Researcher: The target is a lipocalin-like protein from Winogradskyella wandonensis: MKFRFLVFLLLSQFSFSQNQLNKTLVGDWQYVGTYDLSNNKIDDKLYNNRKITSRIISYKSDSTYISETKYVRKKSKKYYGRWEFSKDSLKLLQATNLKKSKYRNYPFKKMVIKGEKFTRFFEYHIITLTKYRLVLFDDFHKHKLVYNKVN

The starting minibinder is: SSFFEGQGPLSNEQLKNLVEILRELLKELIEGEPFDSQDGRFFYQMASQAPPEIKNDPEMQEILRKAKAGEAITQEELEYALRKVEEYLASQ

Computed backbone of the complex, before any changes:
Amino acid sequence: MKFRFLVFLLLSQFSFSQNQLNKTLVGDWQYVGTYDLSNNKIDDKLYNNRKITSRIISYKSDSTYISETKYVRKKSKKYYGRWEFSKDSLKLLQATNLKKSKYRNYPFKKMVIKGEKFTRFFEYHIITLTKYRLVLFDDFHKHKLVYNKVN
Amino acid sequence: SSFFEGQGPLSNEQLKNLVEILRELLKELIEGEPFDSQDGRFFYQMASQAPPEIKNDPEMQEILRKAKAGEAITQEELEYALRKVEEYLASQ
């Protein structure tokens, strides 16, 4: 009984973790909200109190992503970049490029991937990743970011 | 993370370049460009490495606390930050 249970646990962890995370993450995710550690919903109101009408992150199978946030005046803000899981598969890593030429004298280290320069790097702990739901922990703000899969 | 934390002390020229980037970011925010939590992290990273005349200012410290906490930063606070940044650049 213990031996069969242990073998089953080891096989299930090994088999599912190798490719399952990639298949599950790839696709479009609709932002639901940001929550604190007590699960209270937090408004993302850093400036001008503009209401978000939608936010979608599209993770692509080529390890790129696009994130688009729309606001009540239909002006949108887009981020482009690359994603990968950490070696232990516990974190989602995102590198966002700075496309504006005004940042050319950026004083911090840069990473160049496929000819593009990346200067914004984010690490999110994965709390939940299912075919329906993505919950990321932003350790910088101590917030949970919640998304639902879009079909 | 290591790419920011592994950057040793900035030279005076690097500090001036950082403050010029911060000025441009503040102008965009004051003009009503959308500002979300990723922008808040970027602002925090730039401003926390700013020269002491900027980063140690008590009102700037409150703005930095808000940026890290994900709290709303007011138009008046952004304009204050821009004035501090422009005063520094004018003194260089």

How does it sit?

Modeller: Every structure and binding effect here is computed rather than measured. The binder's opening loop and first two helices cover target Tyr103, Tyr106 and Phe108. Binder Asp36 and Asp39 meet basic residues, and Arg41 pairs with target Asp138.

Researcher: Call the best design so far the reference. What comes of editing the binder with asparagine in place of Gly6, methionine in place of Leu10, lysine in place of Arg41 and arginine in place of Lys68?

Modeller: The predicted effect is negative. No reliable pose emerges, so contacts cannot explain it.

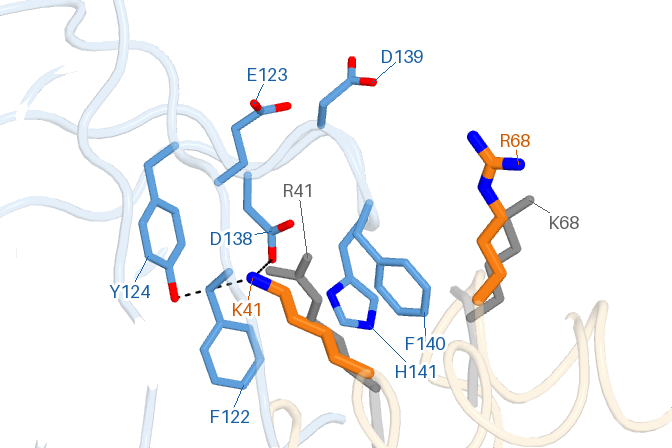
Lysine in place of Arg41 and arginine in place of Lys68 near target Asp138 and Phe140, with old side chains gray, new ones orange and target residues blue. These views use one predicted model apiece and draw its polar contacts as dashes; a bond that most other predictions lack is treated as absent in the text.

Researcher: And methionine in place of Phe42, with arginine in place of Lys68?

Modeller: Positive in the prediction, making this the reference. Position 42 trades target Tyr103, Tyr106 and Arg120 for Thr119, while 68 stays against Phe140. That leaves the gain unexplained.

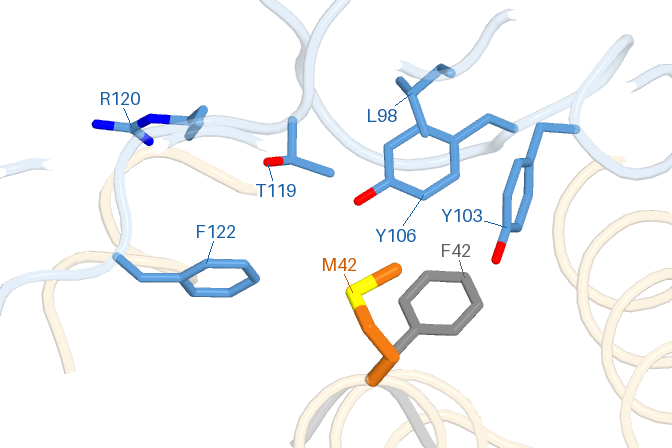
Methionine in place of Phe42, near target Tyr103, Tyr106 and Thr119.

Researcher: Tryptophan in place of Gln7 and tyrosine in place of Gln49?

Modeller: This step is predicted negative. Position 7 loses its hydrogen bond to target Lys109's backbone, and 49 leaves target Phe108, so the rings seem to add little.

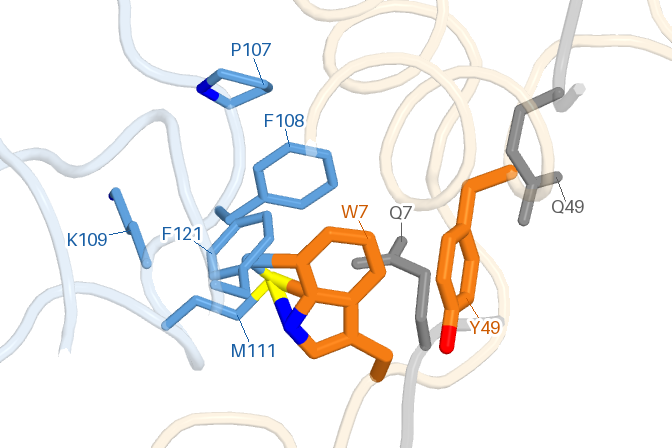
Tryptophan in place of Gln7 and tyrosine in place of Gln49, near target Phe108 and Lys109.

Researcher: Glutamate in place of Ser37 and phenylalanine in place of Arg41?

Modeller: The predicted effect is positive, and both carry forward. Where serine grazes target His141, glutamate forms a salt bridge with Arg55. That may outweigh position 41 losing its bridge to target Asp138.

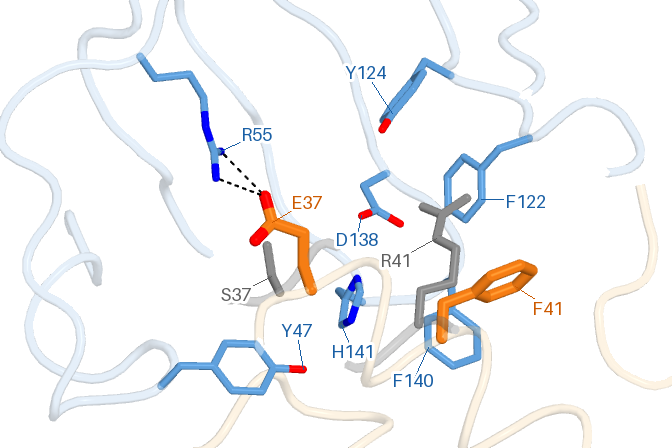
Glutamate in place of Ser37 and phenylalanine in place of Arg41, near target Arg55 and Phe140.

Researcher: What about arginine in place of Phe41, phenylalanine in place of Gln45, serine in place of Glu71 and glutamate in place of Ala72?

Modeller: A positive prediction updates the reference. Arginine recovers the bridge to target Asp138, position 45 moves from target Phe108 to Phe140, and 72 settles against Tyr47. No single edit can take the credit.

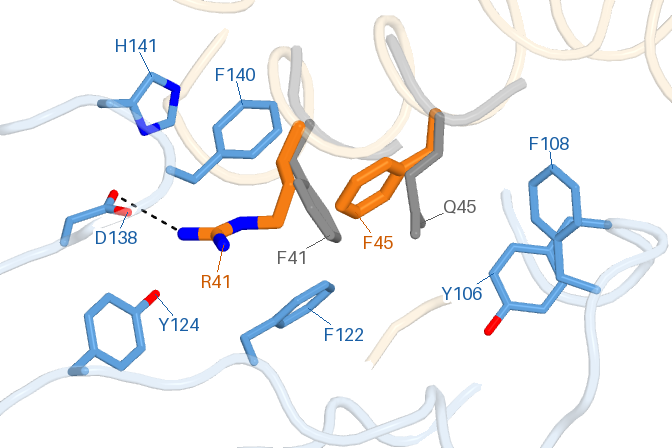
Arginine in place of Phe41 and phenylalanine in place of Gln45, near target Asp138 and Phe140.

Researcher: Glutamate in place of Ile30, alanine in place of Pro34 and glutamate in place of Ser71?

Modeller: Predicted positive, so this becomes the reference. Position 34 gains a backbone hydrogen bond to target Lys77, and 71 a salt bridge to Lys45; either may help. Position 30 makes no lasting contact either way.

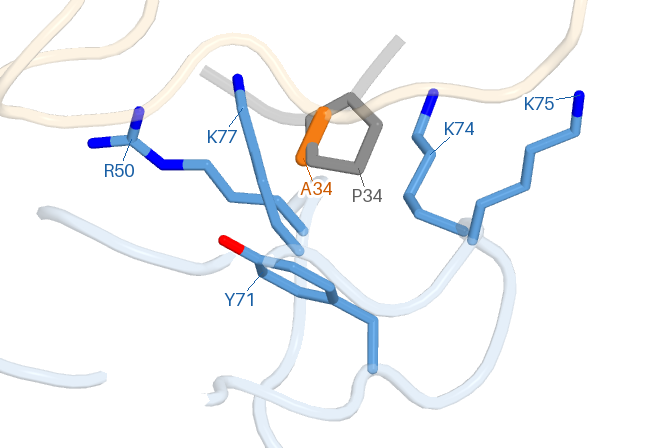
Alanine in place of Pro34, near target Tyr71, Lys74 and Lys77.

Researcher: Aspartate in place of Ile21 and tryptophan in place of Ala34?

Modeller: The predicted effect is strongly negative. Position 21 moves from target Tyr103 to Tyr106, and a charge may be costly among these rings. Tryptophan touches more of the target, including Arg50, without rescuing the pair.

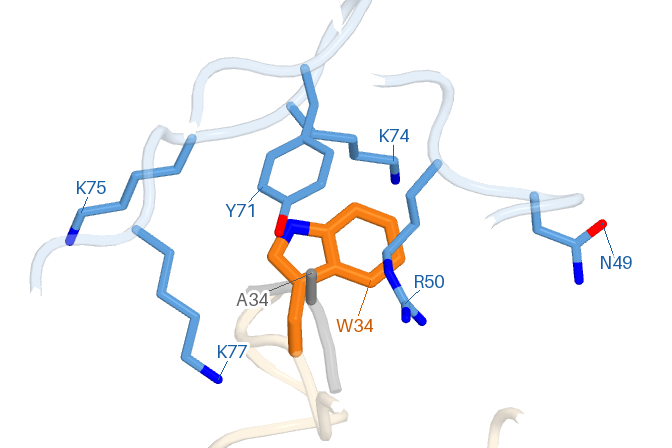
Tryptophan in place of Ala34, near target Arg50, Tyr71 and Lys77.

Researcher: Isoleucine in place of Phe4, glutamate in place of Asp36, lysine in place of Glu71 and aspartate in place of Glu72?

Modeller: Sharply negative, as modelled. Position 36 loses its salt bridge to target Lys77, and the charge reversal at 71 removes the one to Lys45, both plausible costs. Position 4 keeps target Phe108, while 72 trades Arg50 for Tyr47.

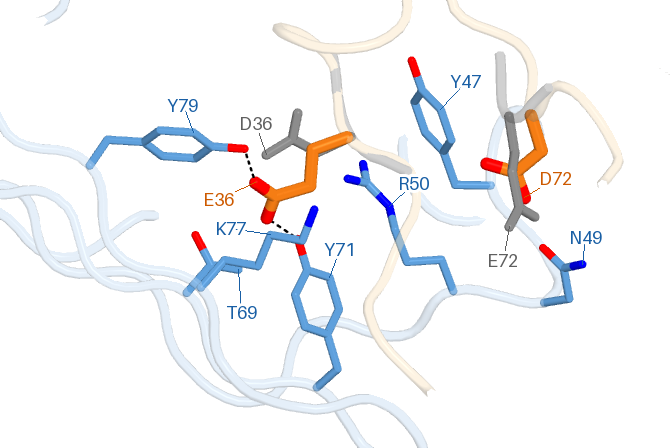
Glutamate in place of Asp36 and aspartate in place of Glu72, near target Tyr47, Arg50 and Lys77.

Researcher: How about alanine in place of Leu25, threonine in place of Gln38 and glycine in place of Asp39?

Modeller: A large negative effect is predicted. The binder shifts, losing Leu25's contact with target Lys102, Gln38's hydrogen bond to target Thr96, and Asp39's bridges to target Lys77 and Lys102. The smaller residues apparently cannot replace those links.

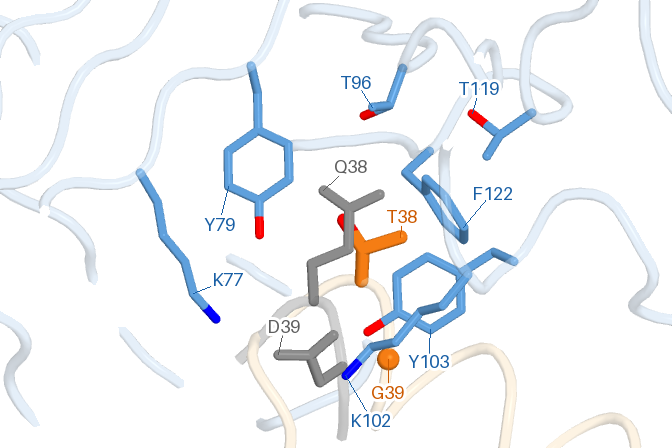
Threonine in place of Gln38 and glycine in place of Asp39, near target Lys77, Thr96 and Lys102.

Researcher: Lysine in place of Glu31, proline in place of Ala34, leucine in place of Met42 and phenylalanine in place of Met46?

Modeller: The prediction is strongly negative. Positions 31 and 34 keep their backbone hydrogen bonds, but the pose moves. The reference's Met42 touches target Tyr103, Tyr106 and Thr119; leucine keeps only Tyr103. Flexible methionine may fit this surface better.

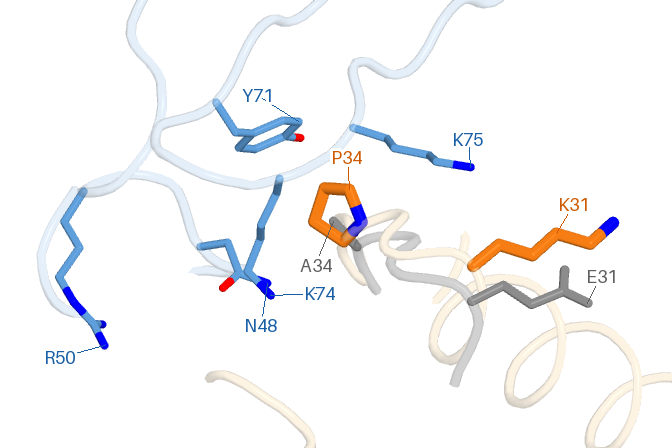
Lysine in place of Glu31 and proline in place of Ala34, near target Tyr71 and Lys75.

Researcher: Aspartate in place of Glu37 and proline in place of Asp39?

Modeller: Heavily negative in the prediction. The binder shifts, and the shorter acid at 37 loses target Arg55 and lies near Asp138, where like charges probably repel. Proline gives up position 39's salt bridges and may strain the helix.

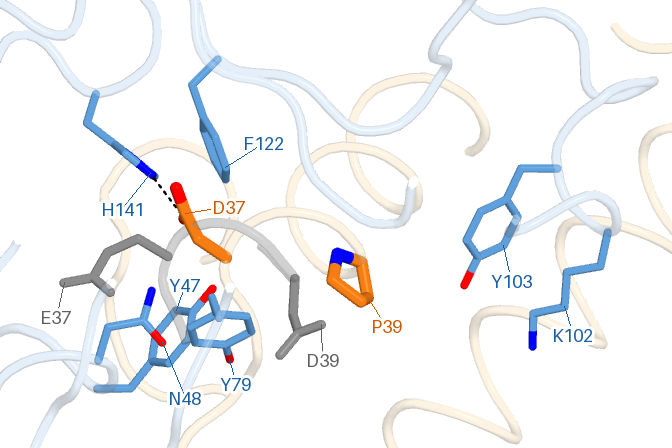
Aspartate in place of Glu37 and proline in place of Asp39, near target Tyr47, Lys102 and His141.

Researcher: Leucine in place of Ala34, glutamate in place of Asp36 and lysine in place of Arg41?

Modeller: This step has a large negative predicted effect. The salt bridges at 36 and 41 survive, but the binder loop's backbone exchanges hydrogen bonds to target Arg50, Lys75 and Lys77 for ones to Asn48 and Lys74. Added bulk may displace the loop.

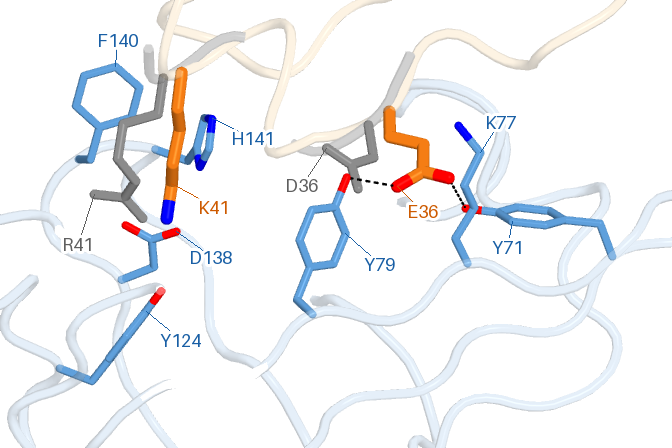
Glutamate in place of Asp36 and lysine in place of Arg41, near target Lys77 and Asp138.

Researcher: Tyrosine in place of Asn17 and serine in place of Leu25?

Modeller: The predicted effect is about neutral, so the reference stands. Asparagine only brushes target Asn105, whereas tyrosine lies along Asn105, Tyr106 and Pro107. Serine nearly loses target Lys102, so gain and loss may cancel.

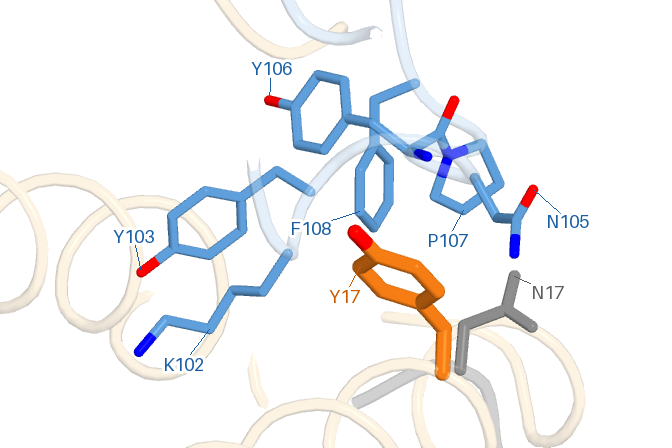
Tyrosine in place of Asn17, near target Asn105, Tyr106 and Pro107.

Researcher: Alanine in place of Gly32 and threonine in place of Ala34?

Modeller: That comes out negative in the prediction. Both keep their backbone hydrogen bonds, but binder Glu31 and Phe35 lose theirs to target Lys75 and Arg50. The loop seems sensitive even to modest bulk.

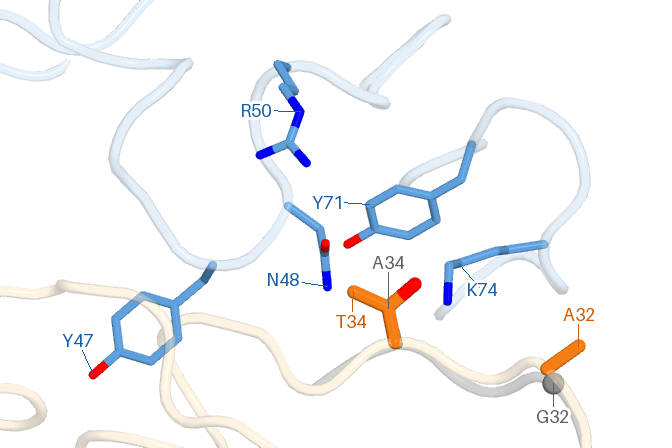
Alanine in place of Gly32 and threonine in place of Ala34, near target Arg50 and Tyr71.

Researcher: Arginine in place of Glu28, asparagine in place of Glu31, serine in place of Glu37 and glutamine in place of Asp39?

Modeller: The computed effect is strongly negative, with no dependable pose to inspect. In the reference, acids at 28, 37 and 39 pair with target Lys102, Arg55 and Lys77, so lost charge pairing is a likely cause.

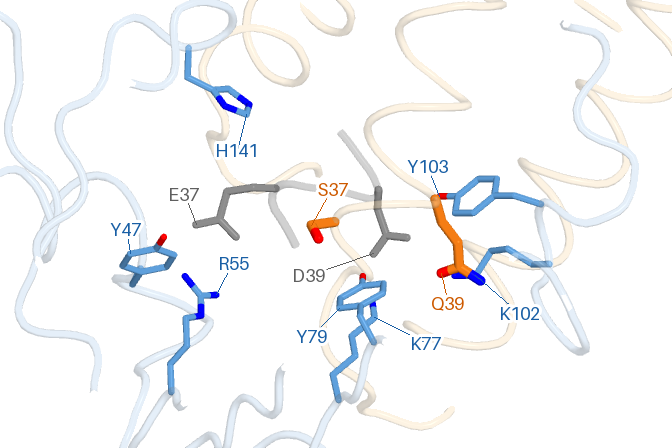
Serine in place of Glu37 and glutamine in place of Asp39, laid onto the earlier design's pose near target Arg55, Lys77 and Lys102.

Researcher: Aspartate in place of Glu24, glutamine in place of Phe35 and histidine in place of Ala67?

Modeller: Predicted to be sharply negative. The pose changes: position 24's bridge moves from target Arg104 to Lys102, and 35 swaps its backbone bond to target Arg50 for contact with Tyr47. Either may matter, while 67 stays peripheral.

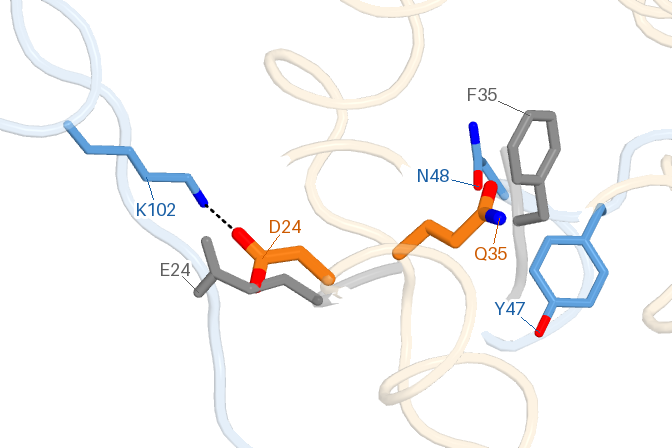
Aspartate in place of Glu24 and glutamine in place of Phe35, near target Tyr47 and Lys102, with the old binder laid onto the new pose.

Researcher: Which design is best overall?

Modeller: The reference from the sixth step, predicted to be far better than the start, with a confidently modelled interface: SSFFEGQGPLSNEQLKNLVEILRELLKELEEGEAFDEQDGRMFYFMASQAPPEIKNDPEMQEILRKARAGEEITQEELEYALRKVEEYLASQ

It differs from the start at Glu30, Ala34, Glu37, Met42, Phe45, Arg68 and Glu72.

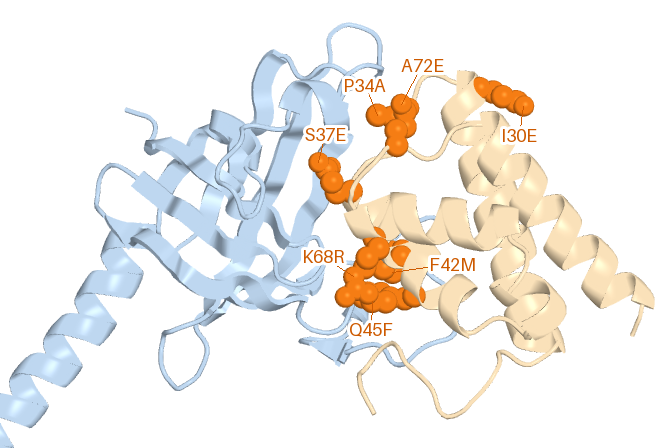
The final complex, with the target pale blue, the binder pale orange and side chains that differ from the start as orange spheres.

Researcher: What does this target want from a binder?

Modeller: The edits come in groups, so individual preferences are inferred. The predictions favor acids facing the target's basic residues: binder Glu24 with Arg104, Glu28 with Lys102, Asp36 with Lys77, Glu37 with Arg55, Asp39 with Lys77 and Lys102, and Glu71 with Lys45. They also favor arginine at 41 against target Asp138, and nonpolar side chains at 21, 42, 45 and 46 over target Tyr103, Tyr106 and Phe140. Small residues at 32 and 34 appear to preserve the loop's backbone hydrogen bonds. The predictions argue against enlarging those two, putting charge at 21, or removing or resizing the interface acids.